Antibody variants against a cyanobacterial putative nucleotidyltransferase

Target, a putative nucleotidyltransferase from Cyanophyceae (possibly one domain of it): MSSLILSRQLQQTLKQLKQQLQNTYQDQLVNLILFGSQARGDAEPDSDVDILVILAKDVNPVAEIKHNNPLISGLSLETDQLINCIYLSEKDWHHLKTPLLQNIRKEGIFV

Starting antibody Fv, numbered sequentially along each chain: VH: EVQLQQSGPELVKPGASVKMSCKASGYSSNNNEANWVKQSHGKSLEWIGRINPLIDDTFYNQKFKGKATLTVDKSSRTAHMELRSLTSADSALYFCVRPGGGDARSFAYWGQGTTVTVSS VL: DILLTQSPAILSVSPGERVSFSCRASQSISYHAHWYQQRTNGSPRLVIKYVSTLESGIPSRFSGSGSGTDFTLSINSVESEDIADYYCQQSRSAPTTFGGGTKLEIK

Here is the predicted structure of the unmutated complex.
């Protein structure tokens, strides 16, 4: 897939998200990967913004969701977009072969 | 697979600037972050910085802030690096590099390098 | 910045021998070590990523090991095509850094 063109609004949302997560995680933030309909280019007007957050540490997904909830909720409200983040360790990203992760490897776009 | 084609060698005077290019071709990749690496006299490798063309985000090695400027022309899939205020210490081989599709931390793809020679 | 020290600067071995390259980090980089091969007049080529994962297309005689601060690249039976400079890289902390390299020579 060669399309790098996202809407200006989505580009700005992704840039703000990355900046805020970099402030939170510093060197532990490995990557952000946009996936789902936004990455495929078939998003509806109200489609979610789905993000995989890869961290250089052991990850408890529930704890990371709770930790980041104020940031994600605030940004979602500010941009009028529903942002969903999934958190995964870098080790699991390289080793797990779940259907979701394989789809992200195929269709995801690195932010 | 991605192929990275860099612009040709540059012979420049001290104090000048140079802008080199790196064009990507081959299969599209979902990881288009362009990185640049300096190699001095065929030995030490130094990471200069990276640019993410999706969101126009740049990150520089502190050592190269003020020296290097990274940009991307998305329509031509061409990354650029400009080096300013050149001195003999900037004479080196400069590589553009990219990570593999599933890996953002190692460099799977390397250009052939652009030689910069600064002479008085 | 995390300093990577490679030693020795030159390894000289006979064809078929086992050789090992050493990379030591100034602080723990956990499993974020990668290895590159650079032949004369060529570009670096990724050989091993994340300590021990062999990059696609790299011969199985190459292997990697280590953790924390000490990492090793090994070639089980050296061939003439392996004549090159070898570099380690850490990607644990920005800026990513490289070792000074070890030159492999064949007697």
């Amino acid at each position: 897939m060669s399309s790098l063109i996202l809407s200006r609004q989505l580009q700005q949302t992704l840039k703000q998200l990355k900046q805020q997560l970099q402030n939170t995680y510093q060197d532990q933030l490995v990557n952000l990967i946009l996936f789902g309909s936004q990455a495929r280019g078939d998003a509806e007007p109200d489609s979610d913004v789905d993000i995989l957050v890869i961290l250089a540490k052991d990850v408890n997904p529930v704890a990371e969701i709770k930790h980041n909830n104020p940031l994600i909720s605030g940004l979602s409200l500010e941009t009028d977009q529903l942002i969903n983040c999934i958190y995964l360790s870098e080790k699991d990203w390289h080793h797990l072969k779940t259907p979701l992760l394989q789809n992200i490897r195929k269709e995801g776009i690195f932010v | 697979e991605v192929q990275l084609q860099q612009s040709g060698p540059e012979l420049v005077k001290p104090g000048a600037s140079v802008k080199m290019s790196c064009k990507a071709s081959g299969y599209s990749s979902n990881n288009n972050e362009a990185n640049w690496v300096k190699q001095s006299h065929g030995k030490s490798l130094e990471w200069i910085g990276r640019i993410n063309p999706l969101i126009d985000d740049t990150f520089y090695n502190q050592k190269f802030k003020g020296k290097a400027t990274l940009t991307v022309d998305k329509s031509s899939r061409t990354a650029h690096m400009e080096l300013r205020s050149l001195t003999s210490a900037d004479s080196a081989l400069y590589f553009c590099v990219r990570p593999g599709g599933g890996d953002a931390r190692s460099f799977a793809y390397w250009g052939q390098g652009t030689t910069v020679t600064v002479s008085s | 910045d995390i300093l990577l020290t490679q030693s020795p600067a030159i390894l000289s071995v006979s064809p078929g021998e086992r050789v090992s390259f050493s990379c030591r980090a100034s602080q723990s980089i956990s499993y974020h070590a990668h290895w590159y091969q650079q032949r004369t007049n060529g570009s670096p080529r990724l050989v091993i990523k994340y300590v021990s994962t062999l990059e696609s297309g790299i011969p199985s005689r190459f292997s990697g090991s280590g953790s924390g601060t000490d990492f090793t690249l090994s070639i089980n039976s050296v061939e003439s095509e392996d004549i090159a400079d070898y570099y380690c890289q850490q990607s644990r902390s920005a800026p990513t850094t490289f070792g000074g390299g070890t030159k492999l020579e064949i007697k």

All structures and outcomes here are computed rather than measured, with each effect based on how a predicted interface is rated.

1. Q: Could you say whether heavy N32P/D56E/G102L is predicted to favor binding? Asn32 in CDR-H1 has no steady contact, Asp56 in CDR-H2 grazes target Lys15, and Gly102 in CDR-H3 lies at the edge of target Trp93, His94 and Phe110. A: Yes, the prediction is favorable, and this variant becomes the current lead. Leu102 rests against target Trp93, Arg105 and Phe110, while Pro32 and Glu56 make only light contacts. Leucine plausibly covers a largely nonpolar surface that glycine leaves bare, but the three mutations share the credit.

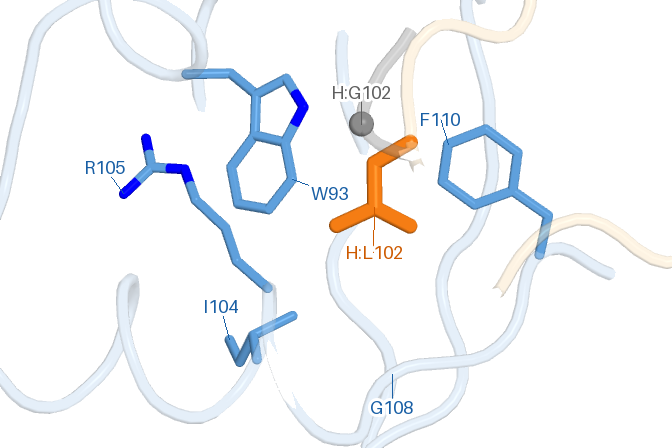
Heavy G102L beside target Trp93, Arg105 and Phe110, with the old side chain gray, the new one orange and the target's residues blue. Each close-up shows one of several predicted models, with close polar atoms joined by dashes; the description keeps to bonds found in a majority of the models.

2. Q: True or false: relative to the current lead, would heavy L54Y/I55P favor binding in the model? In CDR-H2, Leu54 sits against target Leu4, Leu6 and Ile109, and Ile55 against target Leu14 and Val111. A: False; predicted binding is far worse, and the lead stays. The antibody cannot be placed reliably on the target, so new contacts are unknown. Tyrosine may be too bulky for this aliphatic patch, or proline may distort the loop.

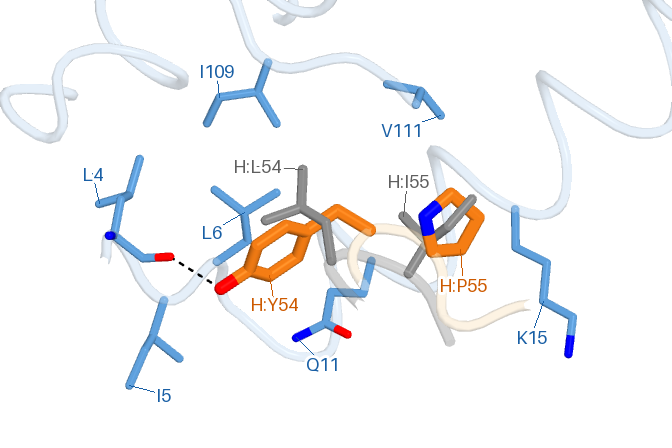
Heavy L54Y/I55P with target Leu4, Leu6, Ile109 and Val111.

3. Q: Is heavy S29F expected to make the antibody less effective at binding? Ser29 in CDR-H1 only brushes target Met1. A: No; it is predicted to be about equally effective, and is not kept. Phe29 skims target Ser2, Lys106, Glu107 and Ile109. An aromatic ring probably gains little on this mostly polar rim, where it finds no snug fit.

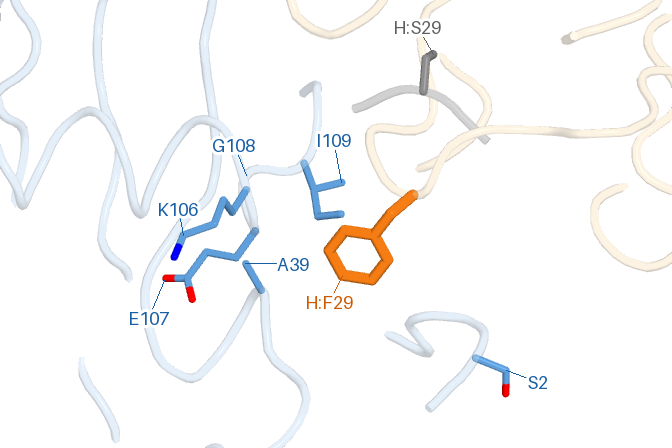
Heavy S29F near target Ser2, Lys106, Glu107 and Ile109, with the old binder laid onto the new pose.

4. Q: Can you tell me if heavy R98V with light H32R/S93L compromises predicted binding? Heavy Arg98 in CDR-H3 grazes target Met1, light His32 in CDR-L1 hydrogen-bonds to target Glu90, and light Ser93 in CDR-L3 lightly contacts target Asp27. A: No, modelled binding is intact but about the same, so the lead stands. Arg32 forms a salt bridge with Glu90, Leu93 leans on Asp27, and Val98 has no steady partner. The salt bridge may simply replace an adequate hydrogen bond, although the mutations could also offset one another.

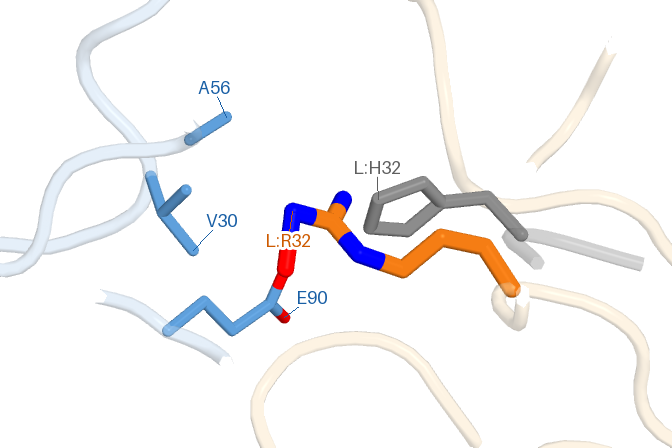
Light H32R with target Val30, Ala56 and Glu90.

5. Q: Could you say whether heavy P32L is a favorable change in the model? Pro32 in CDR-H1 makes glancing contact with target Met1, Ile109 and Phe110. A: It is predicted to be neutral, and proline stays. Leu32 has no lasting contact with the target, which suggests that proline's light contacts contribute little.

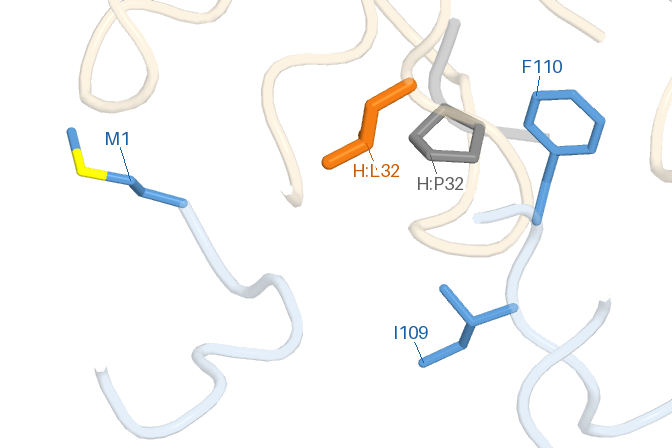
Heavy P32L near target Met1, Ile109 and Phe110.

6. Q: True or false: would heavy E33H favor predicted binding over the current lead? Glu33 in CDR-H1 just reaches target Lys18. A: False; modelled binding is essentially unaffected, and Glu33 remains. His33 hydrogen-bonds to Lys18, but heavy Leu102 loses its close fit with target Trp93 and Phe110. The gain and loss may cancel.

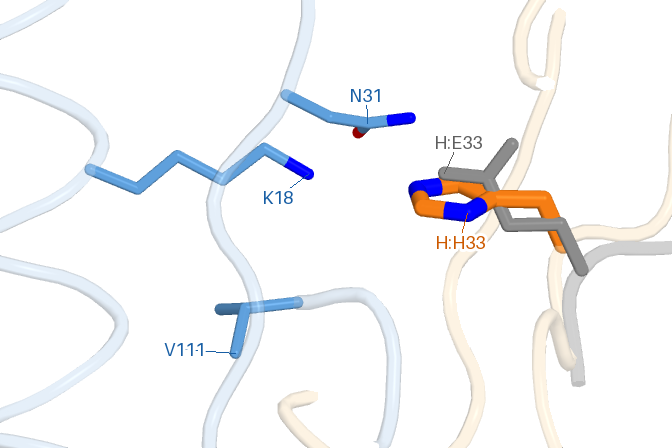
Heavy E33H with target Lys18, Asn31 and Val111.

7. Q: Does heavy P53L/L54M/I55Q make the antibody less effective in the prediction? In CDR-H2, Pro53 rests on target Met1, Leu54 on target Leu4, Leu6 and Ile109, and Ile55 on target Leu14 and Val111. A: Yes, it is predicted to be far less effective, and is dropped. No trustworthy binding arrangement emerges. A polar glutamine on nonpolar surface is a plausible cause, but this variant cannot separate it from its two neighbors.

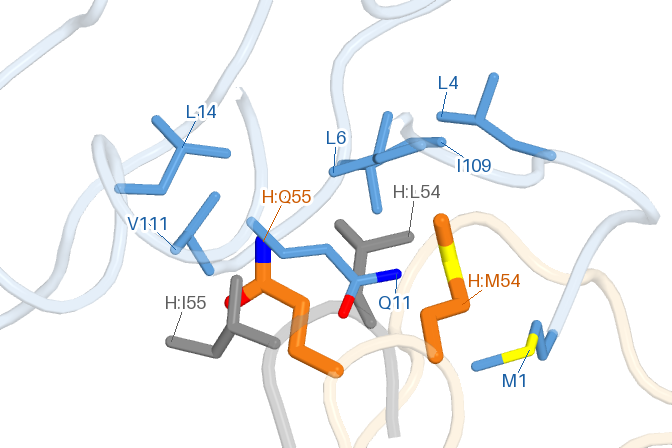
Heavy I55Q and L54M near target Leu4, Leu6, Leu14, Ile109 and Val111, with the variant laid onto the earlier design's pose.

8. Q: Can you tell me if heavy I55E alone is expected to compromise binding? Ile55 in CDR-H2 nestles between Leu14 on a target helix and the target's final residue, Val111. A: Yes, predicted binding is severely compromised, and the lead is unchanged. The model again finds no dependable placement, and here one mutation is responsible. Glutamate likely forfeits the hydrophobic fit and puts a charge where shedding water is costly.

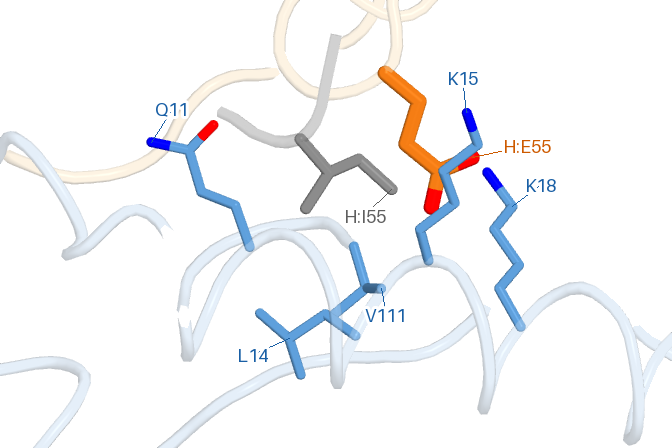
Heavy I55E with target Leu14, Lys15, Lys18 and Val111.

9. Q: Could you say whether heavy N30T/L54I/R98K favors modelled binding? Asn30 in CDR-H1 hydrogen-bonds to the backbone of target Lys106 and Gly108 and pairs backbone to backbone with target Phe110. Leu54 contacts target Leu4, Leu6 and Ile109, and Arg98 grazes target Met1. A: The prediction is neither favorable nor harmful, so nothing carries forward. Thr30 gives up the first two bonds but keeps the pairing and lies against Phe110. Ile54 covers Leu6, Ile109 and target Val111, while Lys98 has no steady contact. These similar side chains seem to preserve the essential fit.

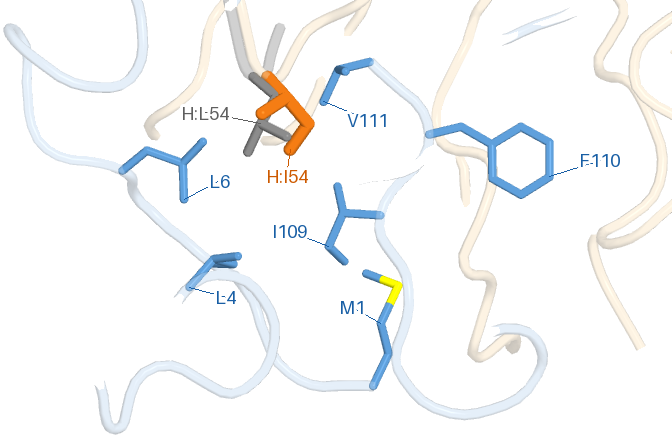
Heavy L54I among target Leu4, Leu6, Ile109 and Val111.

10. Q: True or false: is heavy A34V/G101R predicted to favor binding relative to the current lead? Neither Ala34 in CDR-H1 nor Gly101 in CDR-H3 touches the target consistently. A: True; predicted binding improves, and this becomes the current lead. Arg101 hydrogen-bonds to the backbone of target Arg105, while Val34 still makes no steady contact. Elsewhere, heavy Asp57 settles against target Lys15 and Lys18 and framework heavy Lys74 bonds to target Gln11, although heavy Leu54 and Leu102 lose some packing. Arginine's reach may supply a useful anchor, but valine could also help by reshaping the antibody.

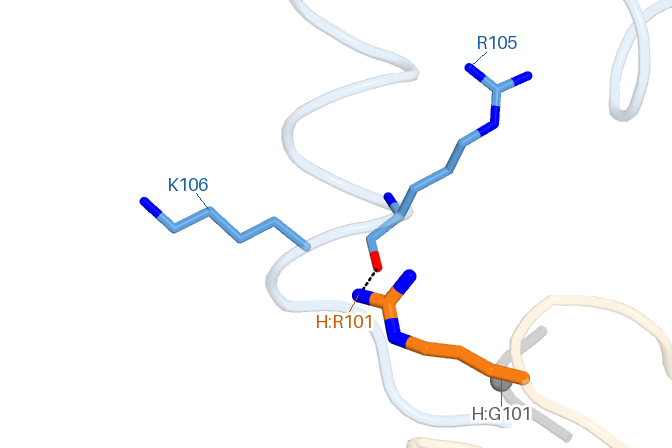
Heavy G101R beside target Arg105 and Lys106.

11. Q: Does light A94L render the antibody less effective in the model? The backbone of Ala94 in CDR-L3 hydrogen-bonds to target Asp27. A: No; it is predicted to bind about equally well, and alanine stays. Leu94 only brushes Asp27 and the bond is gone, suggesting that this bond is dispensable.

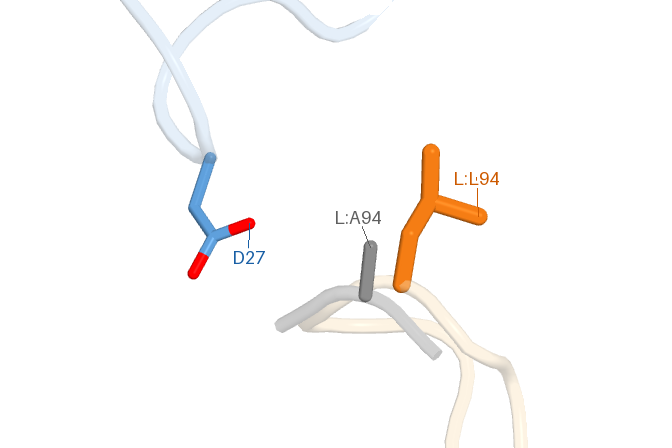
Light A94L next to target Asp27.

12. Q: Can you tell me if heavy I55D/L102D compromises modelled binding? Ile55 in CDR-H2 rests on target Leu14 and Val111. Leu102 in CDR-H3 lies against target Trp93 and Arg105, and its backbone hydrogen-bonds to Trp93. A: Yes, predicted binding suffers greatly, and the lead holds. Asp55 contacts target Lys15 and forms a salt bridge with target Lys18, Asp102 just skims Trp93, and heavy Asn52 loses its hold on target Phe110 and Val111. The new charge pair apparently cannot repay the lost nonpolar contacts. This agrees with I55E, though the share due to L102D is unknown.

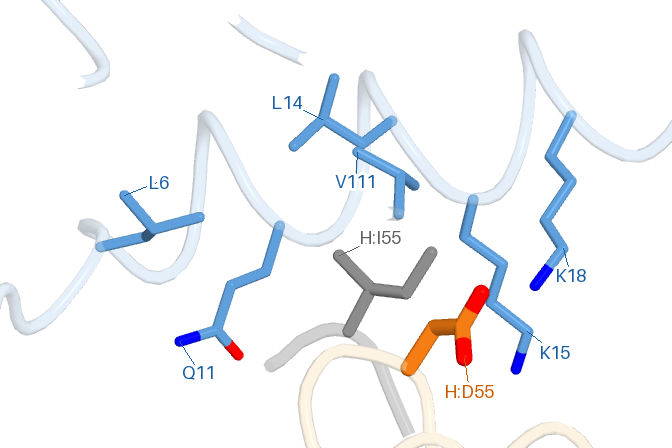
Heavy I55D with target Leu14, Lys15, Lys18 and Val111.

13. Q: Could you say whether heavy P53L on its own is predicted to be favorable? Pro53 in CDR-H2 sits against target Met1. A: It is neutral in the model and is not kept. Leu53 has no steady contact, so the touch on Met1 seems unimportant. Although the lead has since changed, this points toward positions 54 and 55 as the trouble in variant 7.

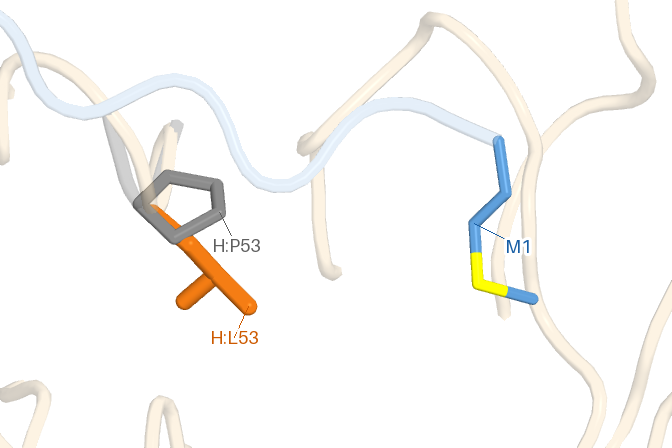
Heavy P53L near target Met1.

14. Q: True or false: would heavy S106T favor binding over the current lead in the prediction? Ser106 in CDR-H3 has no regular contact with the target. A: True; modelled binding is better, and this variant is the new lead. Thr106 makes no steady contact either, so the contacts do not explain the gain. Its branched side chain might steady the loop.

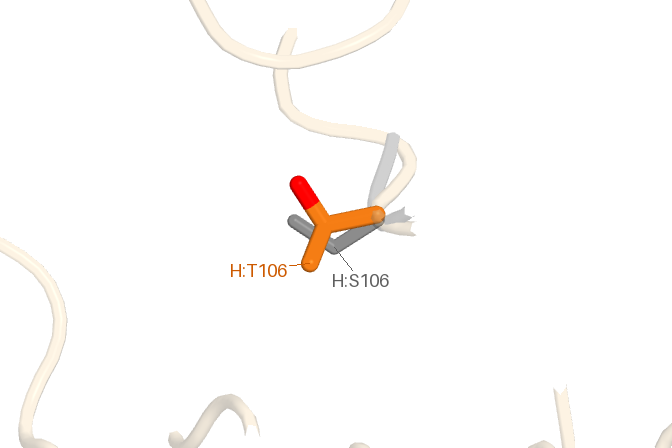
Heavy S106T, with no target residue close enough to be drawn.

15. Q: Is heavy P32T/D57F with light R92G expected to make the antibody less effective? Heavy Pro32 now rests on target Phe110, and heavy Asp57 in CDR-H2 lies against target Lys15 and Lys18, forming a salt bridge with the latter. Light Arg92 in CDR-L3 grazes target Asp27 and Ala56. A: No; predicted binding is about equal, and the lead stays. Phe57 lies on Lys18 and target Gln19, Thr32 loses steady contact, and Gly92 still brushes Asp27. Heavy Asn30 loses its hydrogen bonds to the target backbone, while heavy Glu33 takes up a salt bridge with Lys18, which may compensate for removing Asp57.

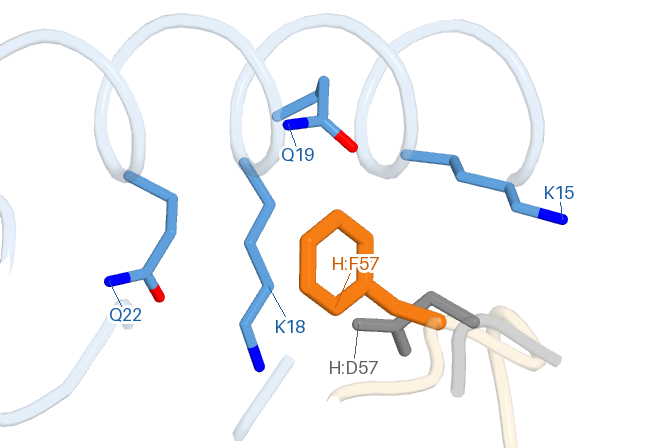
Heavy D57F with target Lys15, Lys18, Gln19 and Gln22.

16. Q: Can you tell me if light A94G compromises predicted binding? Ala94 in CDR-L3 holds target Asp27 through a backbone hydrogen bond. A: Yes, modelled binding is worse, and alanine is retained. Gly94 only grazes Asp27. Leucine lost the same bond without penalty, so a likelier explanation is that glycine leaves the loop too flexible.

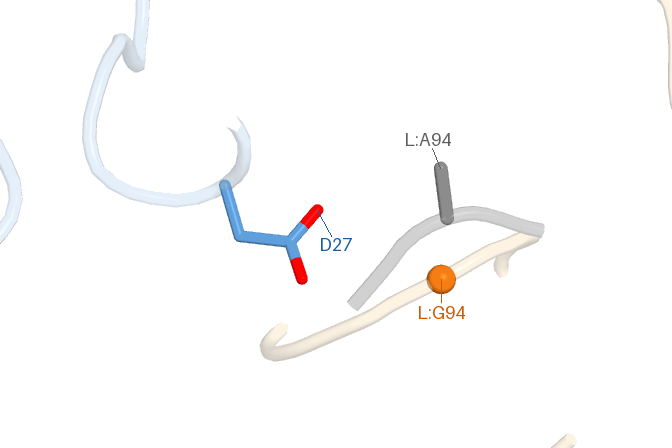
Light A94G next to target Asp27.

The best design overall is variant 14, which carries heavy N32P/A34V/D56E/G101R/G102L/S106T and an unchanged light chain. It is predicted to bind far better than the starting antibody, with a confidently modelled interface.

Final sequence: VH: EVQLQQSGPELVKPGASVKMSCKASGYSSNNPEVNWVKQSHGKSLEWIGRINPLIEDTFYNQKFKGKATLTVDKSSRTAHMELRSLTSADSALYFCVRPGRLDARTFAYWGQGTTVTVSS VL: DILLTQSPAILSVSPGERVSFSCRASQSISYHAHWYQQRTNGSPRLVIKYVSTLESGIPSRFSGSGSGTDFTLSINSVESEDIADYYCQQSRSAPTTFGGGTKLEIK

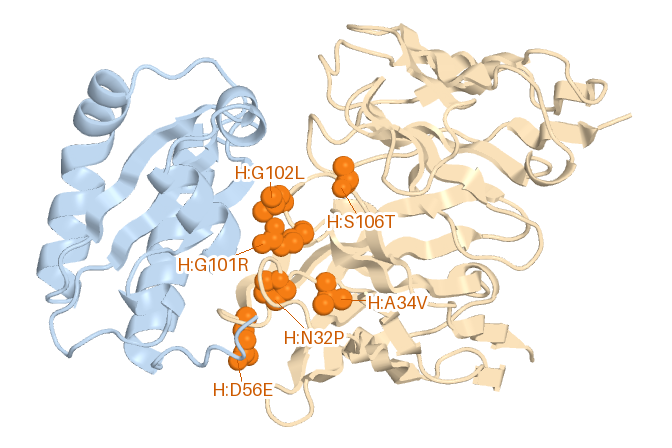
The whole final complex, with the target pale blue, the binder pale orange and the side chains that differ from the start as orange spheres.

Above all, the predictions favor a hydrophobic side chain at heavy 55, where isoleucine meets target Leu14 and Val111. Every variant that replaces it, with proline, glutamine, glutamate or aspartate, fares far worse, although only glutamate is tested alone. Beside it, heavy 54 appears to suit leucine or isoleucine against target Ile109. Heavy Asn30 and Asn52 hydrogen-bond to the backbone of target Phe110, with position 30 tolerating some change.

In CDR-H3, the predictions favor Arg101 reaching the backbone of target Arg105 and Leu102 lying by target Trp93 and Arg105, each gained alongside other mutations. They also favor threonine at heavy 106, for reasons the contacts leave open.

The polar edges seem more forgiving. Target Lys18 pairs with an acid at heavy 57 or 33, target Glu90 accepts hydrogen bonds from light Tyr31 and His32, and CDR-L3 holds target Asp27. Extra bulk at heavy 29, 32 or 53, or at light 94, brings no predicted gain. The predictions argue against glycine at light 94 and against trading the hydrophobic contacts for acidic residues, even when a salt bridge results.